# Fitting a minibinder to a VapC family toxin

The surface our binder covers is mostly helical: a patch of leucine, isoleucine and phenylalanine side chains, bordered by polar residues and several arginines. It belongs to a VapC family toxin from a type II toxin-antitoxin system of Verrucomicrobiales.

Target sequence: MKLLLDTCAALWWWDGSSRLSAAAEAALEEQSNEVALHQVTFLEIAIKHSRGKLGIPKAPQALVAEALEEYELAYHRLGDRDIVRLATLPLHHRDPFDRLLIAHALEHSLTVVTSDSKFAEYGVSVLW

Starting binder, 77 residues: DEDEEEEARKFALEIMADMARQMLPNVDSEKIDEFAQMLADGSSSVDDAIKFLEKIMPKSGNPGAIEILLEMLEELQ

A model of the two together, with the target as the first chain:
């Protein structure tokens, strides 16, 4: 499977939190699965940290750089086809970070690791 | 720590500049460069960046992309 982390799932996984589901943890640790972190998740972590809204053990730059190496994550950037897809999404969901992740997952046929059932409403494959 | 929060803010603005280049390909490259410089410089306020982005909005072929950039910039205020 090709997996895409949402922000909460990434943070819970890196922290060893019990809030990560057993199914999500098993899928993320399955060696045959490819796990991706999107640039937009990095942005969300940086923004929330800059506002004092996120308790993380180190600066966002270090946290993400170490996670990319430790977990051998694929780093994905926003592409022009994602932007075209984004323009067609319903505006039911106000969270700009989620909308970008959804567009990217749809465009590249990725399964999103997320506890948020609203992702599936857009036809995205979800694992939790 | 206020210093760590300010560094994270600068970093977030750098990511947004990179994303803006991808999200607004039909906007004049000179205007995108100006926006990116405003973000990278750190001497311009987030409010100034928002006003600039709103000014170029009618020229964009993707108003949804501009709206998302505005929403992300507002999260930094």
């Amino acid at each position: 499977m090709k997996l895409l982390l949402d922000t909460c799932a990434a943070l819970w996984w890196w922290d060893g939190s019990s809030r990560l589901s057993a199914a999500a943890e098993a899928a993320l640790e399955e060696q045959s699965n490819e796990v991706a972190l999107h640039q937009v998740t990095f942005l969300e972590i940086a923004i929330k940290h800059s506002r004092g809204k996120l308790g993380i053990p180190k600066a966002p730059q270090a946290l993400v750089a170490e996670a990319l190496e430790e977990y051998e994550l694929a780093y994905h950037r926003l592409g022009d086809r994602d932007i075209v897809r984004l323009a067609t999404l319903p505006l039911h969901h106000r969270d700009p970070f989620d909308r970008l992740l959804i567009a990217h997952a749809l465009e590249h046929s990725l399964t999103v690791v997320t506890s948020d059932s609203k992702f599936a409403e857009y036809g995205v494959s979800v694992l939790w | 720590d206020e210093d760590e929060e300010e560094e994270a803010r600068k970093f977030a603005l750098e990511i947004m500049a990179d994303m803006a280049r991808q999200m607004l390909p039909n906007v004049d490259s000179e205007k995108i460069d100006e926006f990116a410089q405003m973000l990278a410089d750190g001497s311009s306020s987030v409010d100034d960046a928002i006003k600039f982005l709103e000014k170029i909005m009618p020229k964009s072929g993707n108003p949804g992309a501009i709206e998302i950039l505005l929403e992300m910039l507002e999260e930094l205020q």

Every structure and binding effect described here is inferred by computation, and none is measured.

The binder meets the toxin through its helices 1 and 4. Each variant mutates the working design, the best binder so far.

## Polar edges and helix 1

What happens when the starting binder takes E4→D and E71→L? Predicted binding is about the same, and neither mutation is kept. Binder position 4 only grazes target H49 with either acid. In helix 4, L71 still rests on target P96 but cannot form the salt bridge that E71 makes with target R99, which suggests that this particular bridge is dispensable.

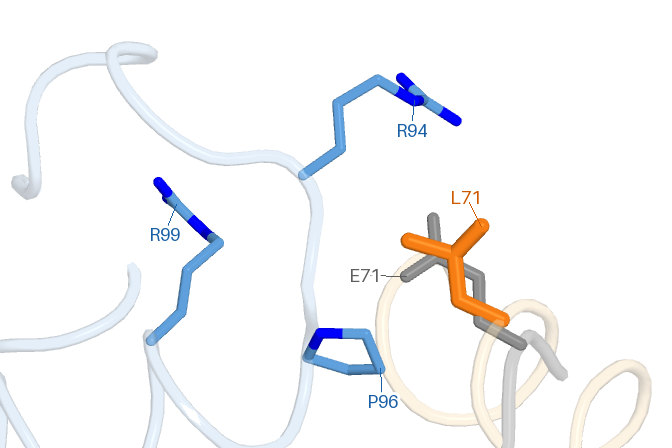
E71→L beside target R94, P96 and R99, with the old side chain gray, the new one orange and target residues blue. The close-ups each come from a single predicted structure, whose polar contacts are dashed; the discussion ignores those that don't recur across predictions.

How do F11→A and D18→E, both in helix 1, fare? They are predicted to improve binding, and both enter the working design. A11 keeps the contact with target Q61 but loses the ring's packing against target F42. E18 retains the salt bridge to target R77 without the hydrogen bond to target Q39. These losses do not explain the gain, and neither mutation can take sole credit.

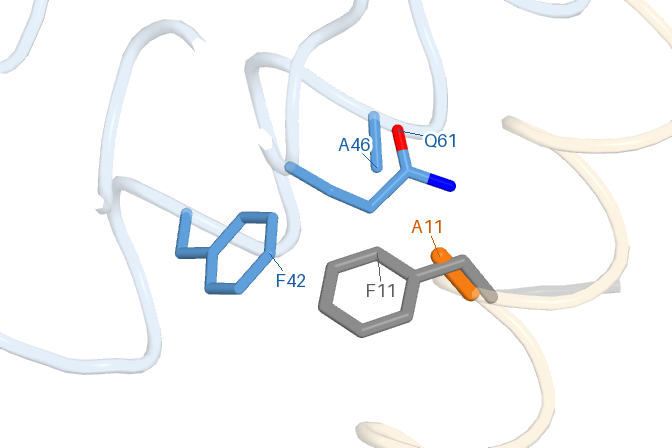
F11→A with target F42, A46 and Q61.

## Along helix 4

What if E18→D comes together with E75→S and L76→F? The variant underperforms in silico and is set aside. D18 regains the hydrogen bond to target Q39. S75 stays against target F97 but leaves target I47, which F76 still touches. A backbone hydrogen bond to target R51 passes from binder position 76 to 75, and another, from binder E7 to target Q61, disappears. The cost may be spread over both helices.

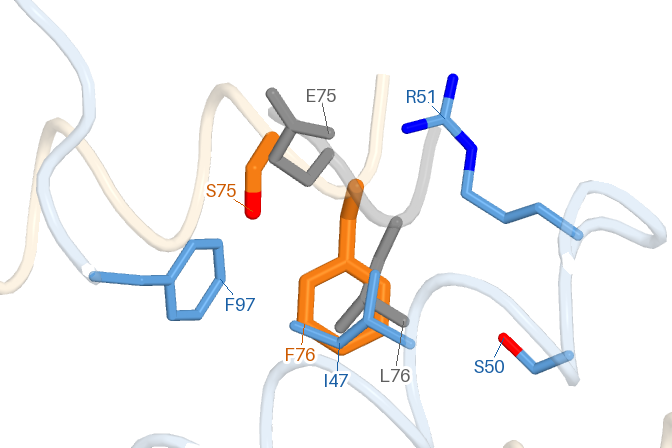
E75→S and L76→F among target I47, S50, R51 and F97.

And if L76→F is joined instead by M16→T and I68→Y? This set is predicted to weaken binding, so the working design stands. Binder I68 lies against target L86 and L100; tyrosine gives up L100 and reaches target P96, hydrogen bonding to its backbone. F76 adds target L43, while binder position 16 remains marginal. Binder A8 also loses target H49 and S50, so the added bulk in helix 4 may be shifting helix 1.

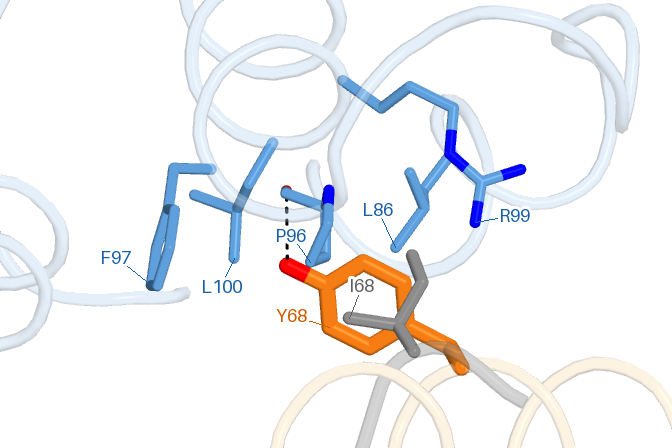
I68→Y near target L86, P96, R99 and L100.

What comes of E5→Q, A65→H and I68→D? The trio outperforms in silico and is carried forward. Q5 leans on target S50 as the glutamate does. Where A65 hardly reaches target I83, H65 hydrogen bonds to its backbone and lies against target I83, L86 and A87. D68 trades the target's leucines for its P96 and a salt bridge with its R99, which binder E71 gives up. Wider coverage and a well-placed charge could both contribute, even though binder M72 loses target L43.

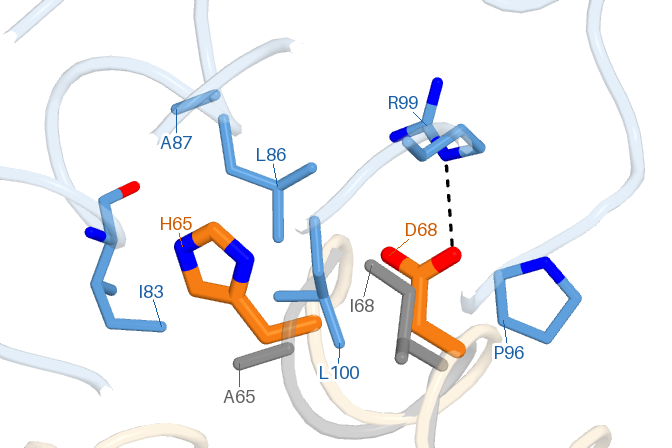
I68→D and A65→H with target I83, L86, A87, P96 and R99.

## Across both contact helices

How does this working design respond to E18→F and D68→F? The pair is predicted to impair binding severely and is dropped. Binder E18 and D68 pair with target R77 and R99, respectively, and phenylalanine can replace neither charge. That is a plausible cause, but the variant cannot be placed reliably on the target, so its contacts are unknown.

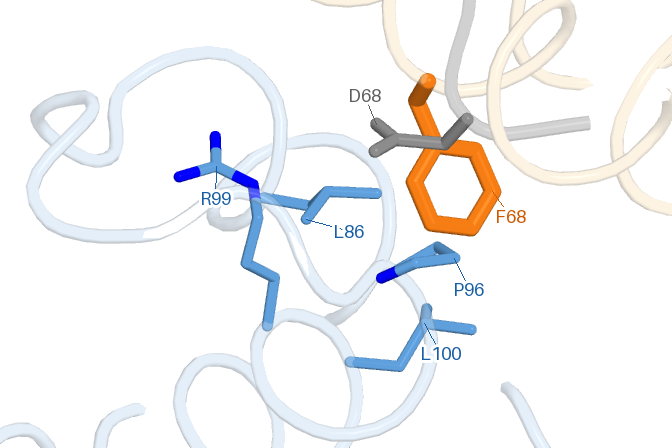
D68→F beside target L86, P96, R99 and L100.

What about A8→V, E71→D and E75→L? They underperform by a wide margin in silico, with no dependable binding arrangement, and are discarded. In the working design, E71 touches target P96 and E75 has a backbone hydrogen bond to target R51. Binder A8 nestles among target A46, H49, S50 and P60, where branched valine may not fit, although the other mutations could share the blame.

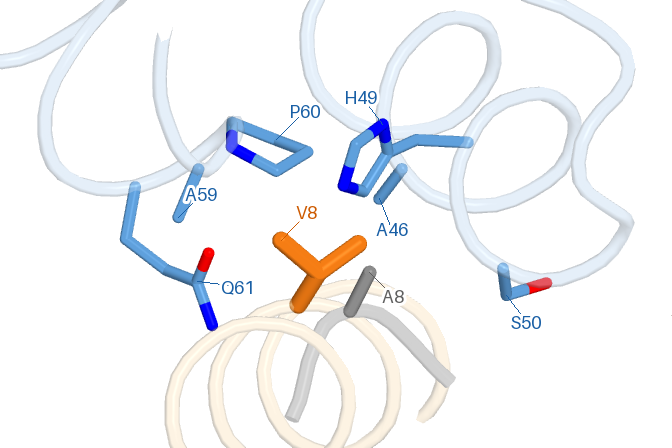
A8→V, laid onto the earlier design's pose, among target A46, H49, S50 and P60.

What follows from M16→K with E18→Y? Binding is predicted to weaken sharply, and neither is kept. No trustworthy complex emerges, so we reason from the old contacts. Lysine would bring a charge to where binder M16 meets the nonpolar target L43, and tyrosine would remove the salt bridge to target R77.

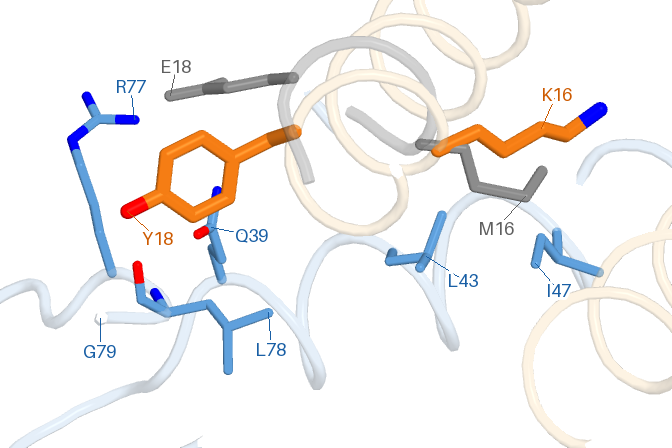
E18→Y and M16→K, overlaid on the earlier design's pose, with target Q39, L43, I47 and R77.

Where do I15→M, Q22→H and D68→W take us? The variant falls far below the working design in silico. M15 keeps target F42 and L43, and H22 settles against target I83, which Q22 only brushes. W68 spreads over target L86, P96 and L100 and hydrogen bonds to the P96 backbone, but the salt bridge to target R99 is gone. Binder H65 and M72 also lose target L86 and L100, respectively, so the large ring may simply take over its neighbours' contacts while sacrificing a charge pair.

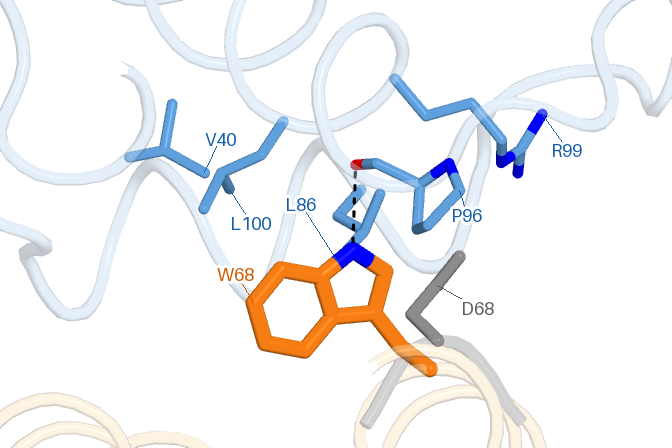
D68→W with target V40, L86, P96, R99 and L100.

What is the effect of E7→R, R9→K and E75→R? They are predicted to impair binding greatly and are left behind. Binder E7 and E75 have backbone hydrogen bonds to target Q61 and R51, respectively, while binder R9 skims target S50. The variant's placement is too uncertain to read, but turning acids into arginines may cause repulsion from this arginine-bearing surface.

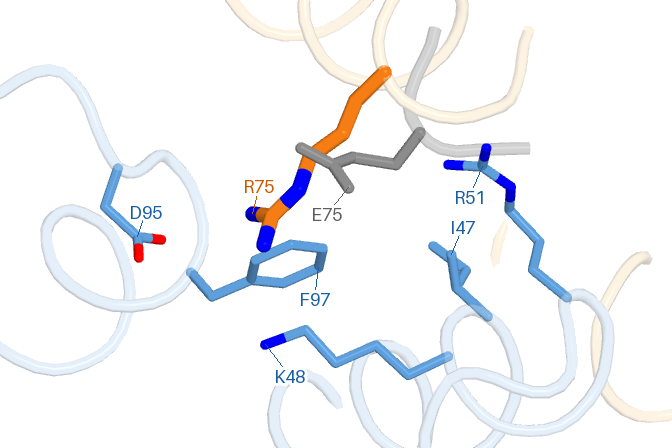
E75→R, set onto the earlier design's pose, near target I47, K48, R51 and F97.

## The nonpolar centre and its rim

Suppose we combine A8→S, M19→F and L76→F: what then? The combination is predicted to strengthen binding and becomes the working design. S8 keeps alanine's neighbours and adds a hydrogen bond to target H49. F19 holds methionine's contacts with target Q39, L43 and L78 and extends to target V40 and L100, apparently filling the nonpolar centre more fully. F76 stays on target I47; since it also appears in two variants that underperform, its own value is unclear.

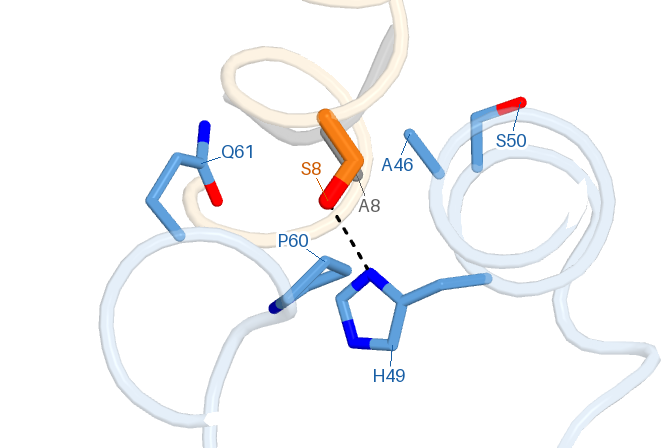
A8→S among target A46, H49, S50, P60 and Q61.

How do Q5→N, E18→L and Q77→N compare? They underperform badly in silico and are not adopted. The shorter N5 loses target H49 and scarcely reaches target S50. Binder E18, which now hydrogen bonds to target Q39, gives way to a leucine resting on target I83, and binder A11 loses its recently regained contact with target F42. N77 preserves a backbone hydrogen bond to target R51, so helix 1 is the likelier source of trouble.

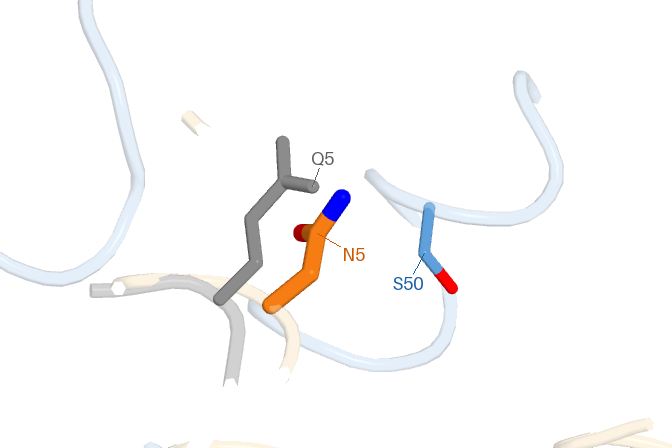
Q5→N beside target S50, with the old binder laid onto the new pose.

What do E18→D, N62→D and M72→F bring? They are predicted to weaken binding substantially, leaving the working design in place. D18 loses the bond to target Q39 and only grazes target R77, while binder loop position 62 has no lasting contact either way. F72 adds target V40 and L43, and binder E71 gains a salt bridge to target R94. Yet binder A11, F19 and M23 lose target F42, V40 and L78, respectively. The new ring may crowd helix 1, or the shorter acid may anchor it less well.

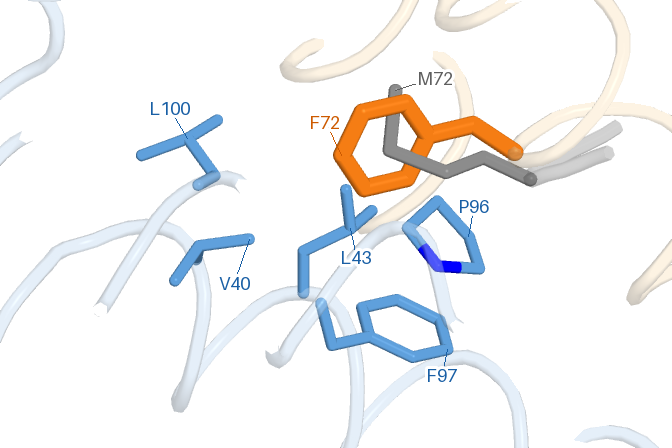
M72→F with target V40, L43, P96, F97 and L100.

What changes with P58→V and E75→A? Predicted binding holds roughly level, and the mutations are not retained. Binder loop position 58 has no stable contact before or after. A75 keeps target F97 and the backbone hydrogen bond to target R51, and adds target I47, so the acid at this position seems unnecessary.

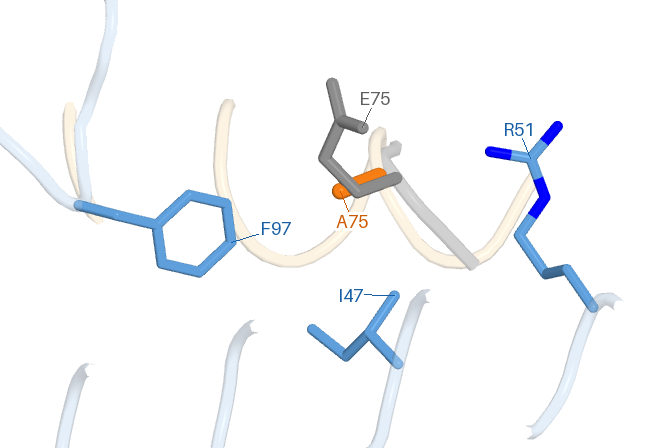
E75→A near target I47, R51 and F97.

And Q5→R, Q22→K and K55→E? The variant performs about equally in silico, so the working design stays. R5 lies against target H49 and S50 just as glutamine does. K22 remains on target L78, exchanging a hydrogen bond to its backbone for contact with target I83, perhaps an even trade. Binder position 55, in helix 3, makes no persistent contact with either charge.

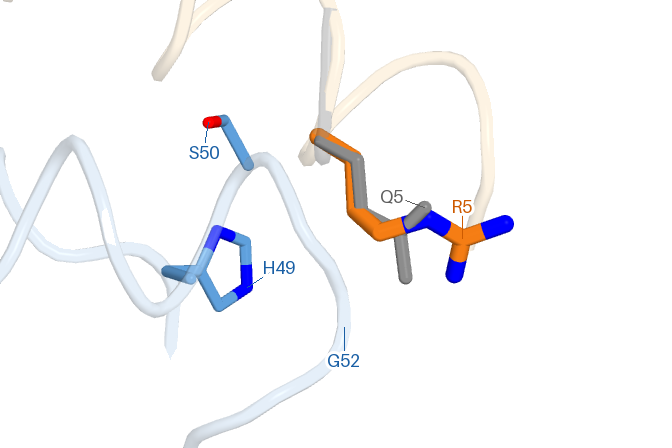
Q5→R beside target H49, S50 and G52.

What results from A12→F, E18→I and M23→Q? The set is predicted to impair binding heavily, yields no credible placement, and is rejected. Binder A12 sits against target A46, where a ring may lack room. Isoleucine cannot make E18's hydrogen bond to target Q39, and glutamine puts a polar group where M23 meets target L78 and I83. Any of these could matter.

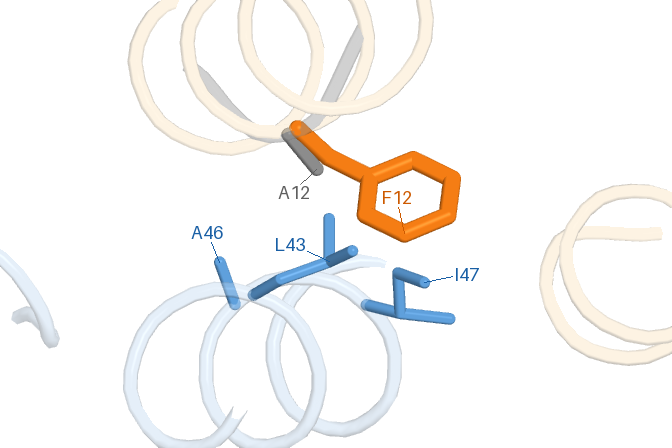
A12→F, superimposed on the earlier design's pose, with target L43, A46 and I47.

## The whole interface

The best design carries E5→Q, A8→S, F11→A, D18→E, M19→F, A65→H, I68→D and L76→F. It far outperforms the starting binder in silico, and its interface is predicted with confidence.

Final sequence: DEDEQEESRKAALEIMAEFARQMLPNVDSEKIDEFAQMLADGSSSVDDAIKFLEKIMPKSGNPGHIEDLLEMLEEFQ

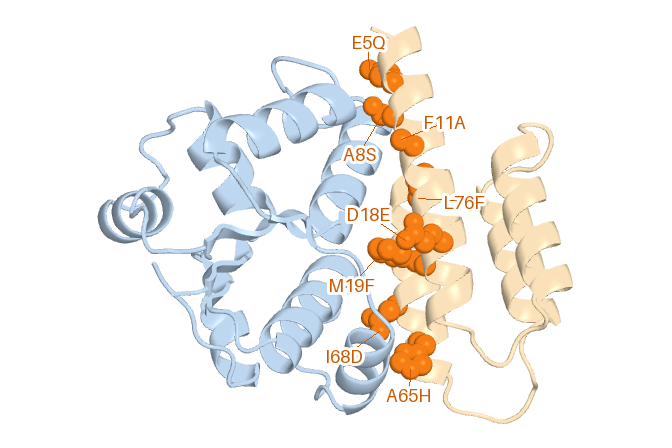
The final complex, with the target pale blue, the binder pale orange and side chains that differ from the start as orange spheres.

So what does this target want? The predictions favor a nonpolar centre, with binder I15, M16, F19, M23 and M72 covering target V40, F42, L43, L78, I83, F97 and L100, and binder F76 on target I47. They favor small residues at binder positions 8 and 12, where helix 1 runs close to target A46, with serine at 8 offering a hydrogen bond.

Around that centre, they favor binder H65 against target I83, L86 and A87, binder D68 paired with target R99, and binder E18 within reach of target Q39 or R77. Binder positions 5, 22, 71 and 75 appear to tolerate some substitutions.

The predictions argue against replacing binder E18, placing aromatic rings at 12, 68 or 72, putting valine at 8, or adding positive charge at 7, 16 or 75. Every variant changes several residues at once, so each of these preferences is an inference from combinations.